# Mutating a nanobody against a Chlamydiota phasin domain protein

Target, a phasin domain-containing protein from Chlamydiota: MEPVNPNQPPSYNQEFNQSVELFAKSFQGYQEAGFDAQKRQYEKVMNESLTIMKQAAGAMVNSHLQNLRNQLSDDLGKYMQHPDASTKAKIQEDINQLRNSSH

Starting nanobody (VHH): QVQLQESGGGLVQAGGSLRLSCAASGRTLSGVARGWFRQAPGKEREFVAAVHIFFGSTYYADSVKGRFTISRDNAKNTVFLQMNSLKPEDTAVYYCAGTLGFNITTRAESYNYWGKGTQVTVSS

Folding the sequences together gives this model.
């Protein structure tokens, strides 16, 4: 008879880190999507991951992560208006900064 | 933080039906996929079904395909598992789980949020 062993809920730092990876995967999916309907769904996931980052960084009272998340959010807006290599590169840099600044 | 609560378990005769619910609370975000796992006495926890909250795609374990249906009510942040044609082999504790991972997965370790479980017992 094995005990029930439910996972503990993630810490705010874990939620932040997982949402950065969720954003990165969704951004890749957005770029690769063949249909506008798929692009819209990937955009919804990206926006949700930004919301999780904001809430988690806020709960941690971590202004550095809040600022990096806000930079990513602003750069996503620019990419959506003008999707090109330059705007894409800024988003990739933002993702790398988030990865390096979190665990 | 997301908190998951299962309901709808109970005792049912073979051939019968049950509908499980999984409500998420604690904030508006519920993860990007929600699923069900089950664990029978003396067995490992196994994947049952999952749905992607944004894309609506579903996935089922072979053992339940055609008998179980997963659905969602995003307005209530609730996922349902309709279980028809129940067999004694379906007897288990059923757990709701949620993940921040993008892809639906059958690996329990990839799910971030878990409920406490609800017992389903199928007799006869």
């Amino acid at each position: 008879m094995e005990p029930v062993n439910p996972n503990q809920p993630p810490s705010y730092n874990q939620e932040f880190n997982q949402s950065v990876e969720l954003f990165a995967k969704s951004f890749q999916g957005y770029q690769e999507a063949g249909f506008d309907a798929q692009k819209r769904q990937y955009e919804k996931v990206m926006n949700e991951s930004l919301t999780i980052m904001k809430q988690a960084a806020g709960a941690m009272v971590n202004s550095h992560l809040q600022n990096l998340r806000n930079q990513l959010s602003d750069d996503l807006g620019k990419y959506m208006q003008h999707p090109d290599a330059s705007t894409k590169a800024k988003i990739q840099e933002d993702i790398n900064q988030l990865r390096n600044s979190s665990h | 933080q997301v908190q998951l609560q299962e309901s709808g378990g109970g005792l049912v005769q073979a051939g019968g039906s049950l509908r499980l619910s999984c409500a998420a609370s604690g904030r508006t975000l519920s993860g990007v996929a929600r699923g069900w796992f089950r664990q029978a006495p003396g067995k490992e926890r196994e994947f049952v079904a999952a749905v992607h909250i944004f894309f609506g795609s579903t996935y089922y374990a072979d053992s339940v395909k055609g008998r179980f249906t997963i659905s969602r009510d995003n307005a209530k942040n609730t996922v349902f598992l309709q279980m028809n044609s129940l067999k004694p082999e379906d007897t288990a504790v059923y757990y709701c789980a949620g993940t921040l991972g993008f892809n639906i997965t059958t690996r329990a370790e990839s799910y971030n949020y878990w409920g406490k479980g609800t017992q389903v017992t199928v007799s006869s």

The site is mostly helical. Target residues Leu22, Tyr42, Val45 and Ile52 offer hydrophobic surface among polar neighbours such as Glu15, Gln18, Gln41 and Glu48, while Pro6 and Pro10 lie in a loop. Numbering is sequential along each chain, without an antibody scheme.

All structures and outcomes here are model predictions, and experiments might disagree. Each round mutates the parent, meaning the best nanobody so far.

## Round 1

Phe54→Ile + Leu100→Val + Tyr111→Trp would impair recognition of the target. True?

Result: True, predicted recognition is greatly impaired, and the variant cannot be placed reliably. In the parent, CDR2's Phe54 rests on target Lys44, Val45 and Glu48, CDR3's Leu100 meets target Glu15 and Gln18, and Tyr111 has no regular partner. Smaller, beta-branched replacements may fit poorly, though no mutation is isolated.

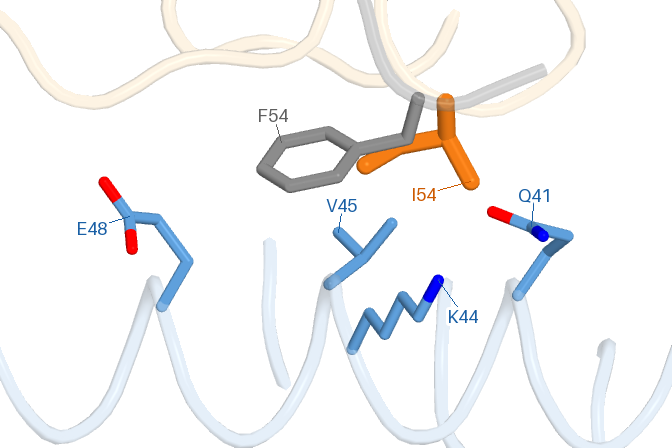
Phe54→Ile overlaid on the parent's pose near target Lys44, Val45 and Glu48, with the old side chain gray, the new one orange and target residues blue. The close-ups each come from a single predicted structure, whose polar contacts are dashed; the text goes by what most predictions agree on, which may be fewer bonds.

## Round 2

How does Phe55→Gly + Thr106→Leu + Arg107→Lys + Asn112→Asp compare with the parent in affinity?

Result: It falls far short in the prediction, with no dependable pose. Glycine removes the CDR2 ring that lay against target Gln41 and Tyr42, and aspartate puts a charge where CDR3's Asn112 hydrogen-bonded to target Gln18. Either could matter, as could the mutations at 106 and 107, which had no lasting contacts.

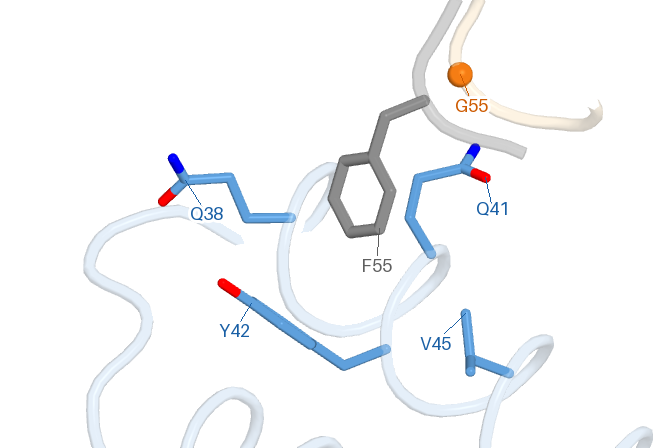
Phe55→Gly overlaid on the parent's pose near target Gln41 and Tyr42.

## Round 3

Does Gly101→Arg bring about stronger binding?

Result: Yes, stronger binding is predicted, and this becomes the parent. Neither residue at this CDR3 position holds a target contact, and the nanobody's Arg27 loses its salt bridge to target Glu15 and hydrogen bond to target Gln55. The contacts do not explain the gain. Replacing flexible glycine may steady the loop.

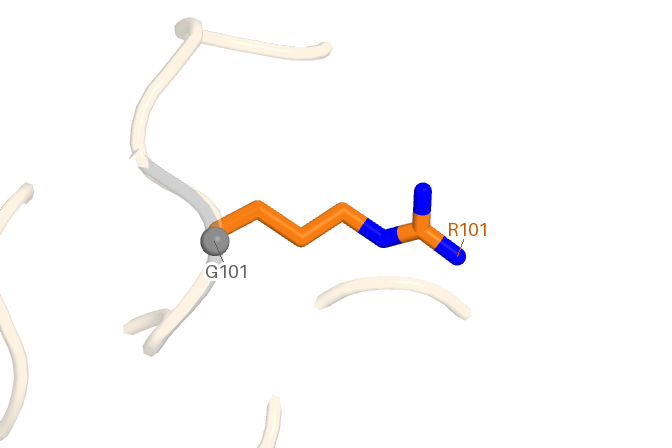
Gly101→Arg, with no target residue close enough to draw.

## Round 4

Does Ser110→Glu compromise recognition?

Result: No, predicted recognition is about the same, and the parent stays. Neither side chain at this CDR3 position consistently reaches the target, which may be why the added charge is tolerated.

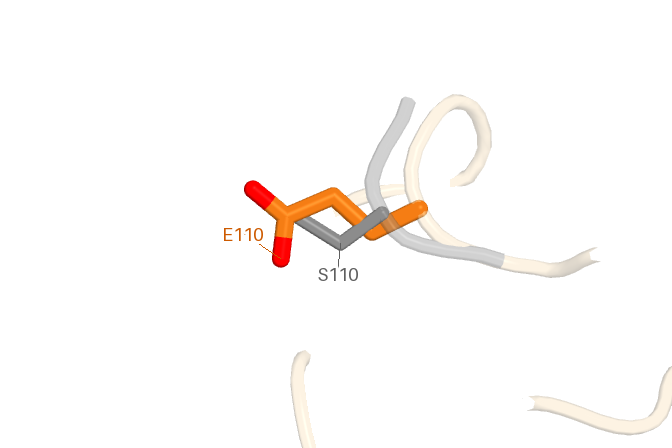
Ser110→Glu, with no target residue within drawing range.

## Round 5

Phe102→Leu would impair recognition. True?

Result: True, predicted recognition drops sharply and no convincing pose emerges. CDR3's Phe102 spans target Leu22, Lys25, Tyr42 and Val45. Leucine is also hydrophobic, but in this parent it may be too small to fill that space.

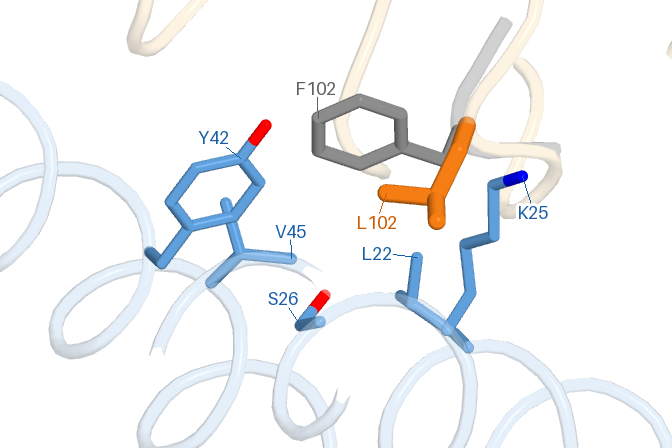
Phe102→Leu overlaid on the parent's pose near target Leu22, Lys25, Tyr42 and Val45.

## Round 6

How does the affinity of Thr28→Ile + His52→Trp + Tyr113→Asn compare with the parent's?

Result: It is predicted to be far lower, and the pose is uncertain. In the parent, CDR1's Thr28 sits against target Glu48 and Thr51, and CDR2's His52 grazes target Val45. CDR3's Tyr113 covers target Pro10 and hydrogen-bonds to Glu15. Losing that ring or crowding position 52 could be responsible, but the effects cannot be separated.

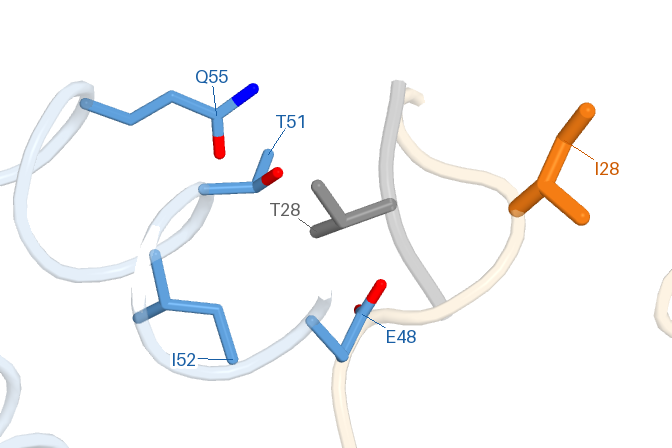
Thr28→Ile overlaid on the parent's pose near target Glu48 and Thr51.

## Round 7

Does Glu109→Asp strengthen binding?

Result: No, modelled binding roughly matches the parent, which is kept. This CDR3 side chain shortens while keeping its charge, and has no persistent target contact either way.

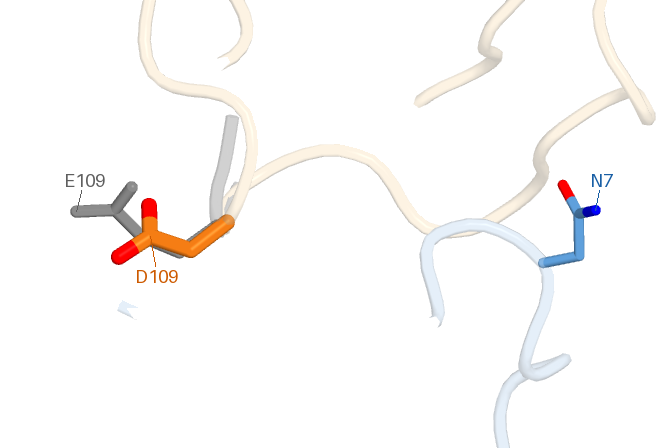
Glu109→Asp near target Asn7.

## Round 8

Does Leu29→Pro + Phe54→Tyr + Asn112→Leu compromise recognition?

Result: No, predicted recognition improves, and all three are carried forward. In CDR1, Leu29 only brushed target Glu48, whereas proline nestles against Glu48, Thr51 and Ile52. Tyr54 keeps the ring's packing and adds a backbone hydrogen bond with target Gln41. Leu112 trades a hydrogen bond to target Gln18 for packing on Pro10, Gln14 and Gln18, and the nanobody's Gln1 also gains packing on target Pro10. Broader nonpolar contact plausibly helps, though the credit belongs to the set.

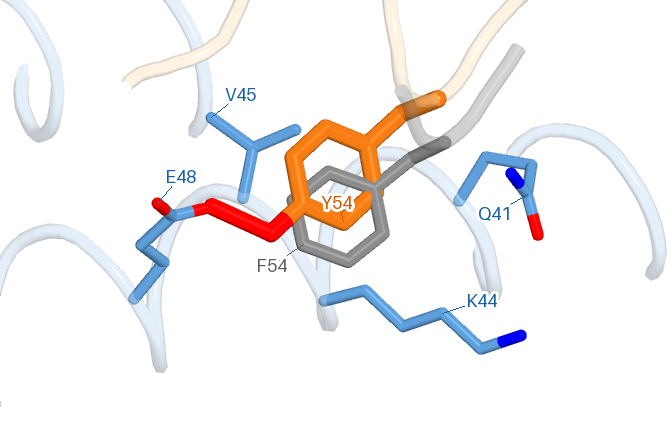
Phe54→Tyr beside target Gln41, Lys44, Val45 and Glu48.

## Round 9

Ser110→Glu would impair recognition in this new parent. True?

Result: Not true; predicted recognition stays steady. Position 110 again makes no regular target contact, and the parent is unchanged.

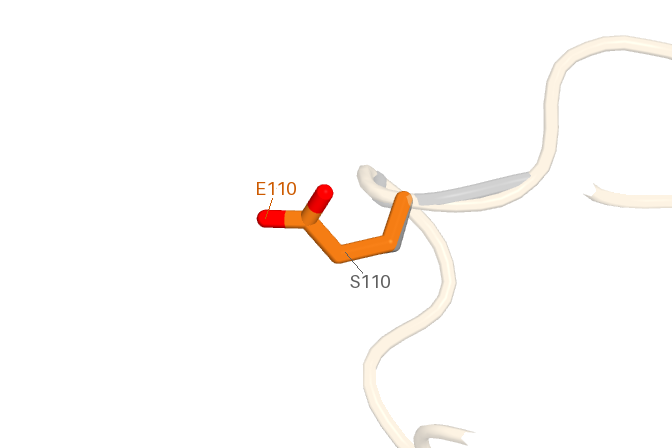
Ser110→Glu, with no target residue near enough to show.

## Round 10

How does His52→Asn compare with the parent in affinity?

Result: It falls short in the model and is dropped. Neither residue holds a target contact here, yet the nanobody's Phe102 loses touch with target Val45. Histidine may help indirectly by supporting the neighbouring loop.

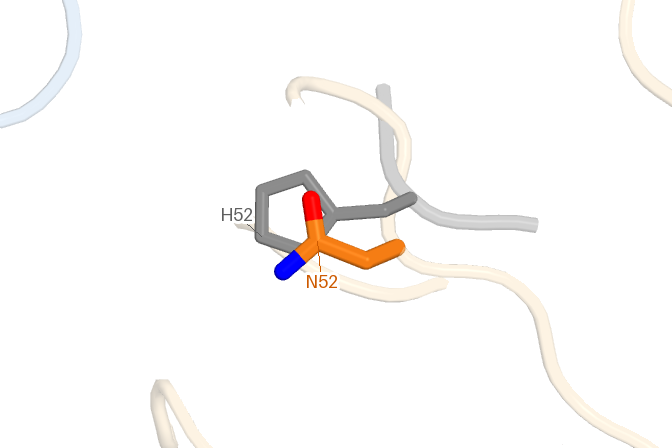
His52→Asn, with no target residue close enough to draw.

## Round 11

Does Thr28→Ser + Glu109→Asp + Tyr113→His bring about stronger binding?

Result: No, predicted binding weakens. Ser28 gains a backbone hydrogen bond with target Gln55, which threonine only grazed, and Asp109 brushes target Val4. His113 keeps tyrosine's contact with target Pro10 and hydrogen bond to Glu15, but no longer packs against Glu15. The nanobody's Gln1 also loses a hydrogen bond to that glutamate. The smaller ring is a plausible but unproven cause.

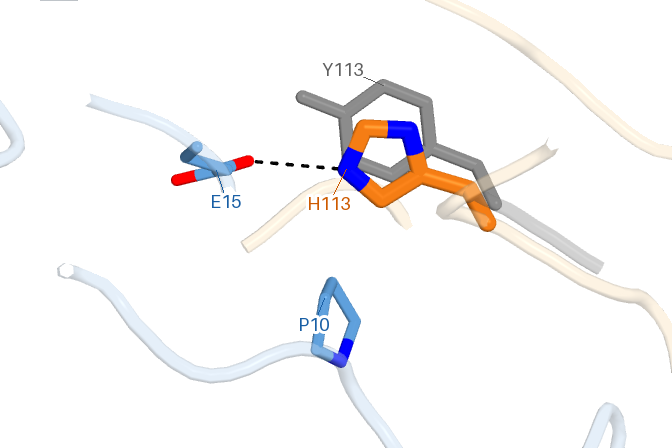
Tyr113→His beside target Pro10 and Glu15.

## Round 12

Does Pro29→Asp + Glu109→Ile + Leu112→Pro compromise recognition?

Result: Yes, severely in the prediction, which yields no trustworthy pose. Aspartate puts a negative charge where Pro29 met target Glu48, Thr51 and Ile52, inviting repulsion from the glutamate. Proline replaces the leucine lying on target Pro10, Gln14 and Gln18 and could distort CDR3. Position 109 had no firm contact to lose, but no single cause is established.

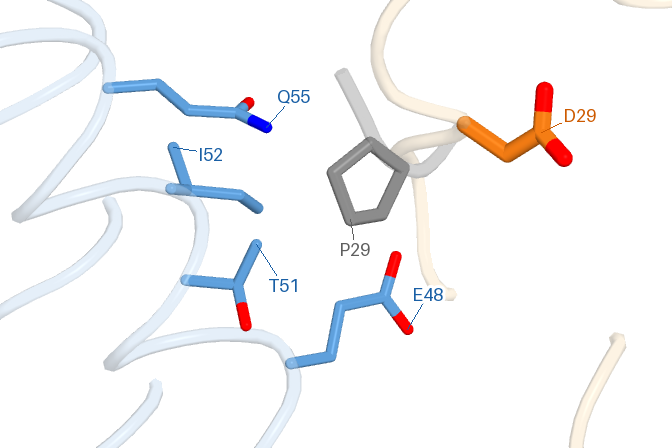
Pro29→Asp overlaid on the parent's pose near target Glu48, Thr51 and Ile52.

## Round 13

Ser30→Ile + Arg101→Gly + Asn103→Tyr would impair recognition. True?

Result: True, predicted recognition is much poorer. Ile30 and Gly101 newly graze target Glu48 and Gln18, respectively, and Tyr103 packs against target Lys25, which asparagine only skimmed. However, the nanobody's Phe102 loses target Val45. Restoring glycine reverses round 3 and may loosen CDR3, although the other mutations could contribute.

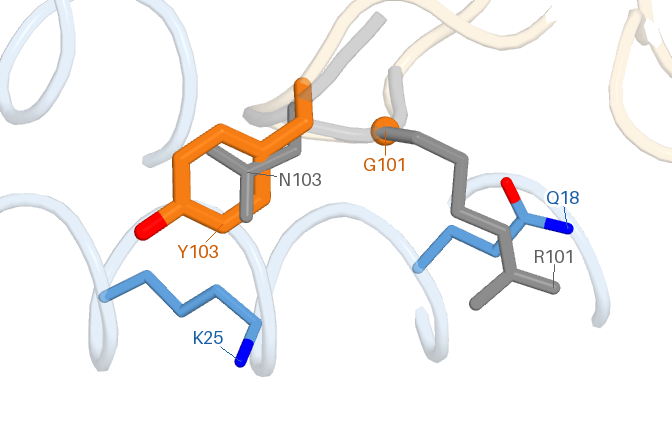
Asn103→Tyr and Arg101→Gly near target Gln18 and Lys25.

## Round 14

How does Tyr54→Gly compare with the parent in affinity?

Result: Its computed affinity is lower. Glycine gives up the packing on target Lys44, Val45 and Glu48, and the hydrogen bond with Gln41 fades to a slight touch. The nanobody's Phe102 also loses target Val45. A ring here probably serves to cover the valine and the nonpolar stems of its charged neighbours.

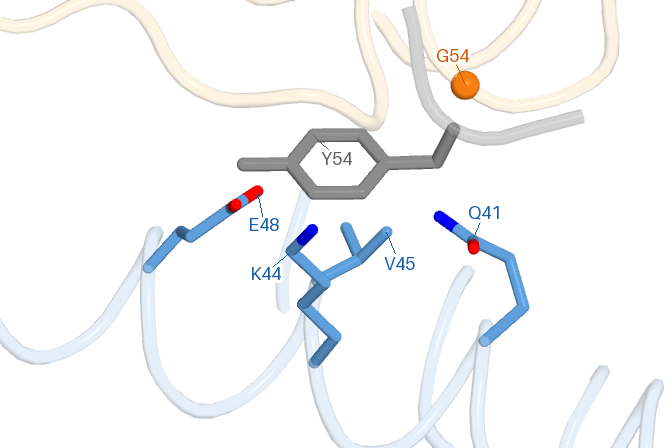
Tyr54→Gly beside target Gln41, Lys44, Val45 and Glu48.

## Round 15

Does Arg101→Glu strengthen binding?

Result: No, predicted binding is about equal, so arginine stays. Neither side chain holds on to the target. Since reversing the charge matters little, the gain in round 3 probably came from replacing glycine rather than from adding positive charge.

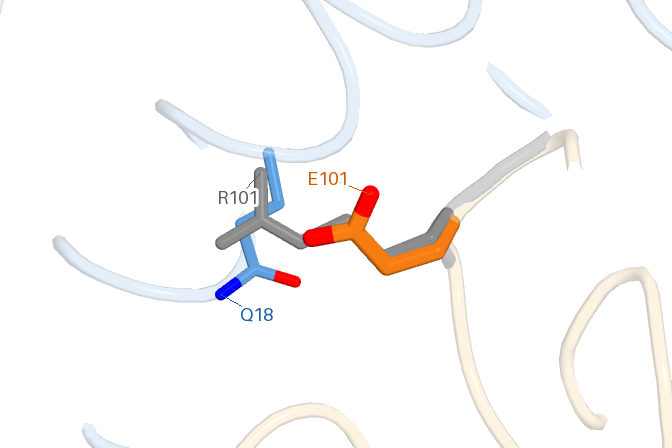
Arg101→Glu near target Gln18.

## Round 16

Does Phe55→Leu + Ser57→Asn + Phe102→Leu + Ser110→Glu compromise recognition?

Result: No, predicted recognition improves, and all four are kept. Leu55 preserves the packing on target Gln41 and Tyr42, and Leu102 retains target Leu22, Lys25 and Tyr42 but not Val45. Positions 57 and 110 remain without lasting contacts. The pose shifts, and the nanobody's Gln1 leaves target Pro10 and Tyr12.

Phe102→Leu alone was very damaging in round 5, so its effect seems to depend on its surroundings. The shifted pose may suit smaller side chains, but the contacts do not explain the gain.

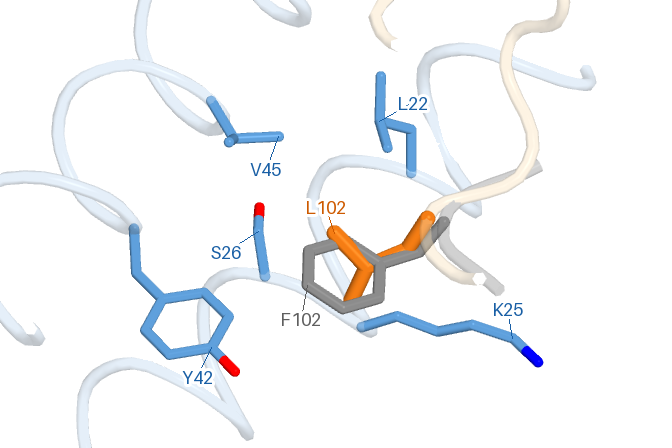
Phe102→Leu near target Leu22, Lys25, Tyr42 and Val45.

## What this target wants

The round 16 design is the best overall, with a confidently modelled interface and far better predicted binding than the start.

Final nanobody: QVQLQESGGGLVQAGGSLRLSCAASGRTPSGVARGWFRQAPGKEREFVAAVHIYLGNTYYADSVKGRFTISRDNAKNTVFLQMNSLKPEDTAVYYCAGTLRLNITTRAEEYLYWGKGTQVTVSS

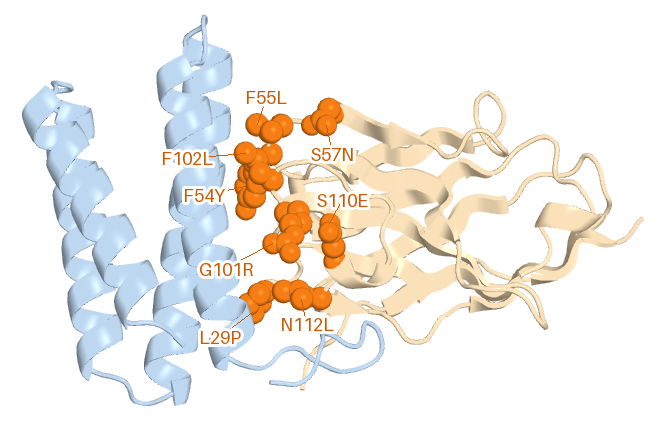
The final complex, with the target pale blue, the nanobody pale orange and side chains that differ from the start as orange spheres.

The predictions favor mostly nonpolar packing along the target's helices. In CDR2, that means a ring at 54 over target Lys44, Val45 and Glu48, and a hydrophobic residue at 55 against target Gln41 and Tyr42. In CDR1, Pro29 meets target Ile52 and Val32 meets target Leu22.

In CDR3, the favored design has leucines at 100 and 112 against target Gln18, and another at 102 against target Leu22, Lys25 and Tyr42, though the earlier parent needed phenylalanine there. Tyr113 covers target Pro10 and hydrogen-bonds to Glu15, while framework Trp114 engages target Pro6.

The predictions disfavor glycine at 54 or 101 and asparagine at 52. Glycine at 55, aspartate at 29, proline at 112 and smaller residues at 100 or 113 are also suspect, though tested only in combinations. Asp109, Glu110 and either charge at 101 are tolerated.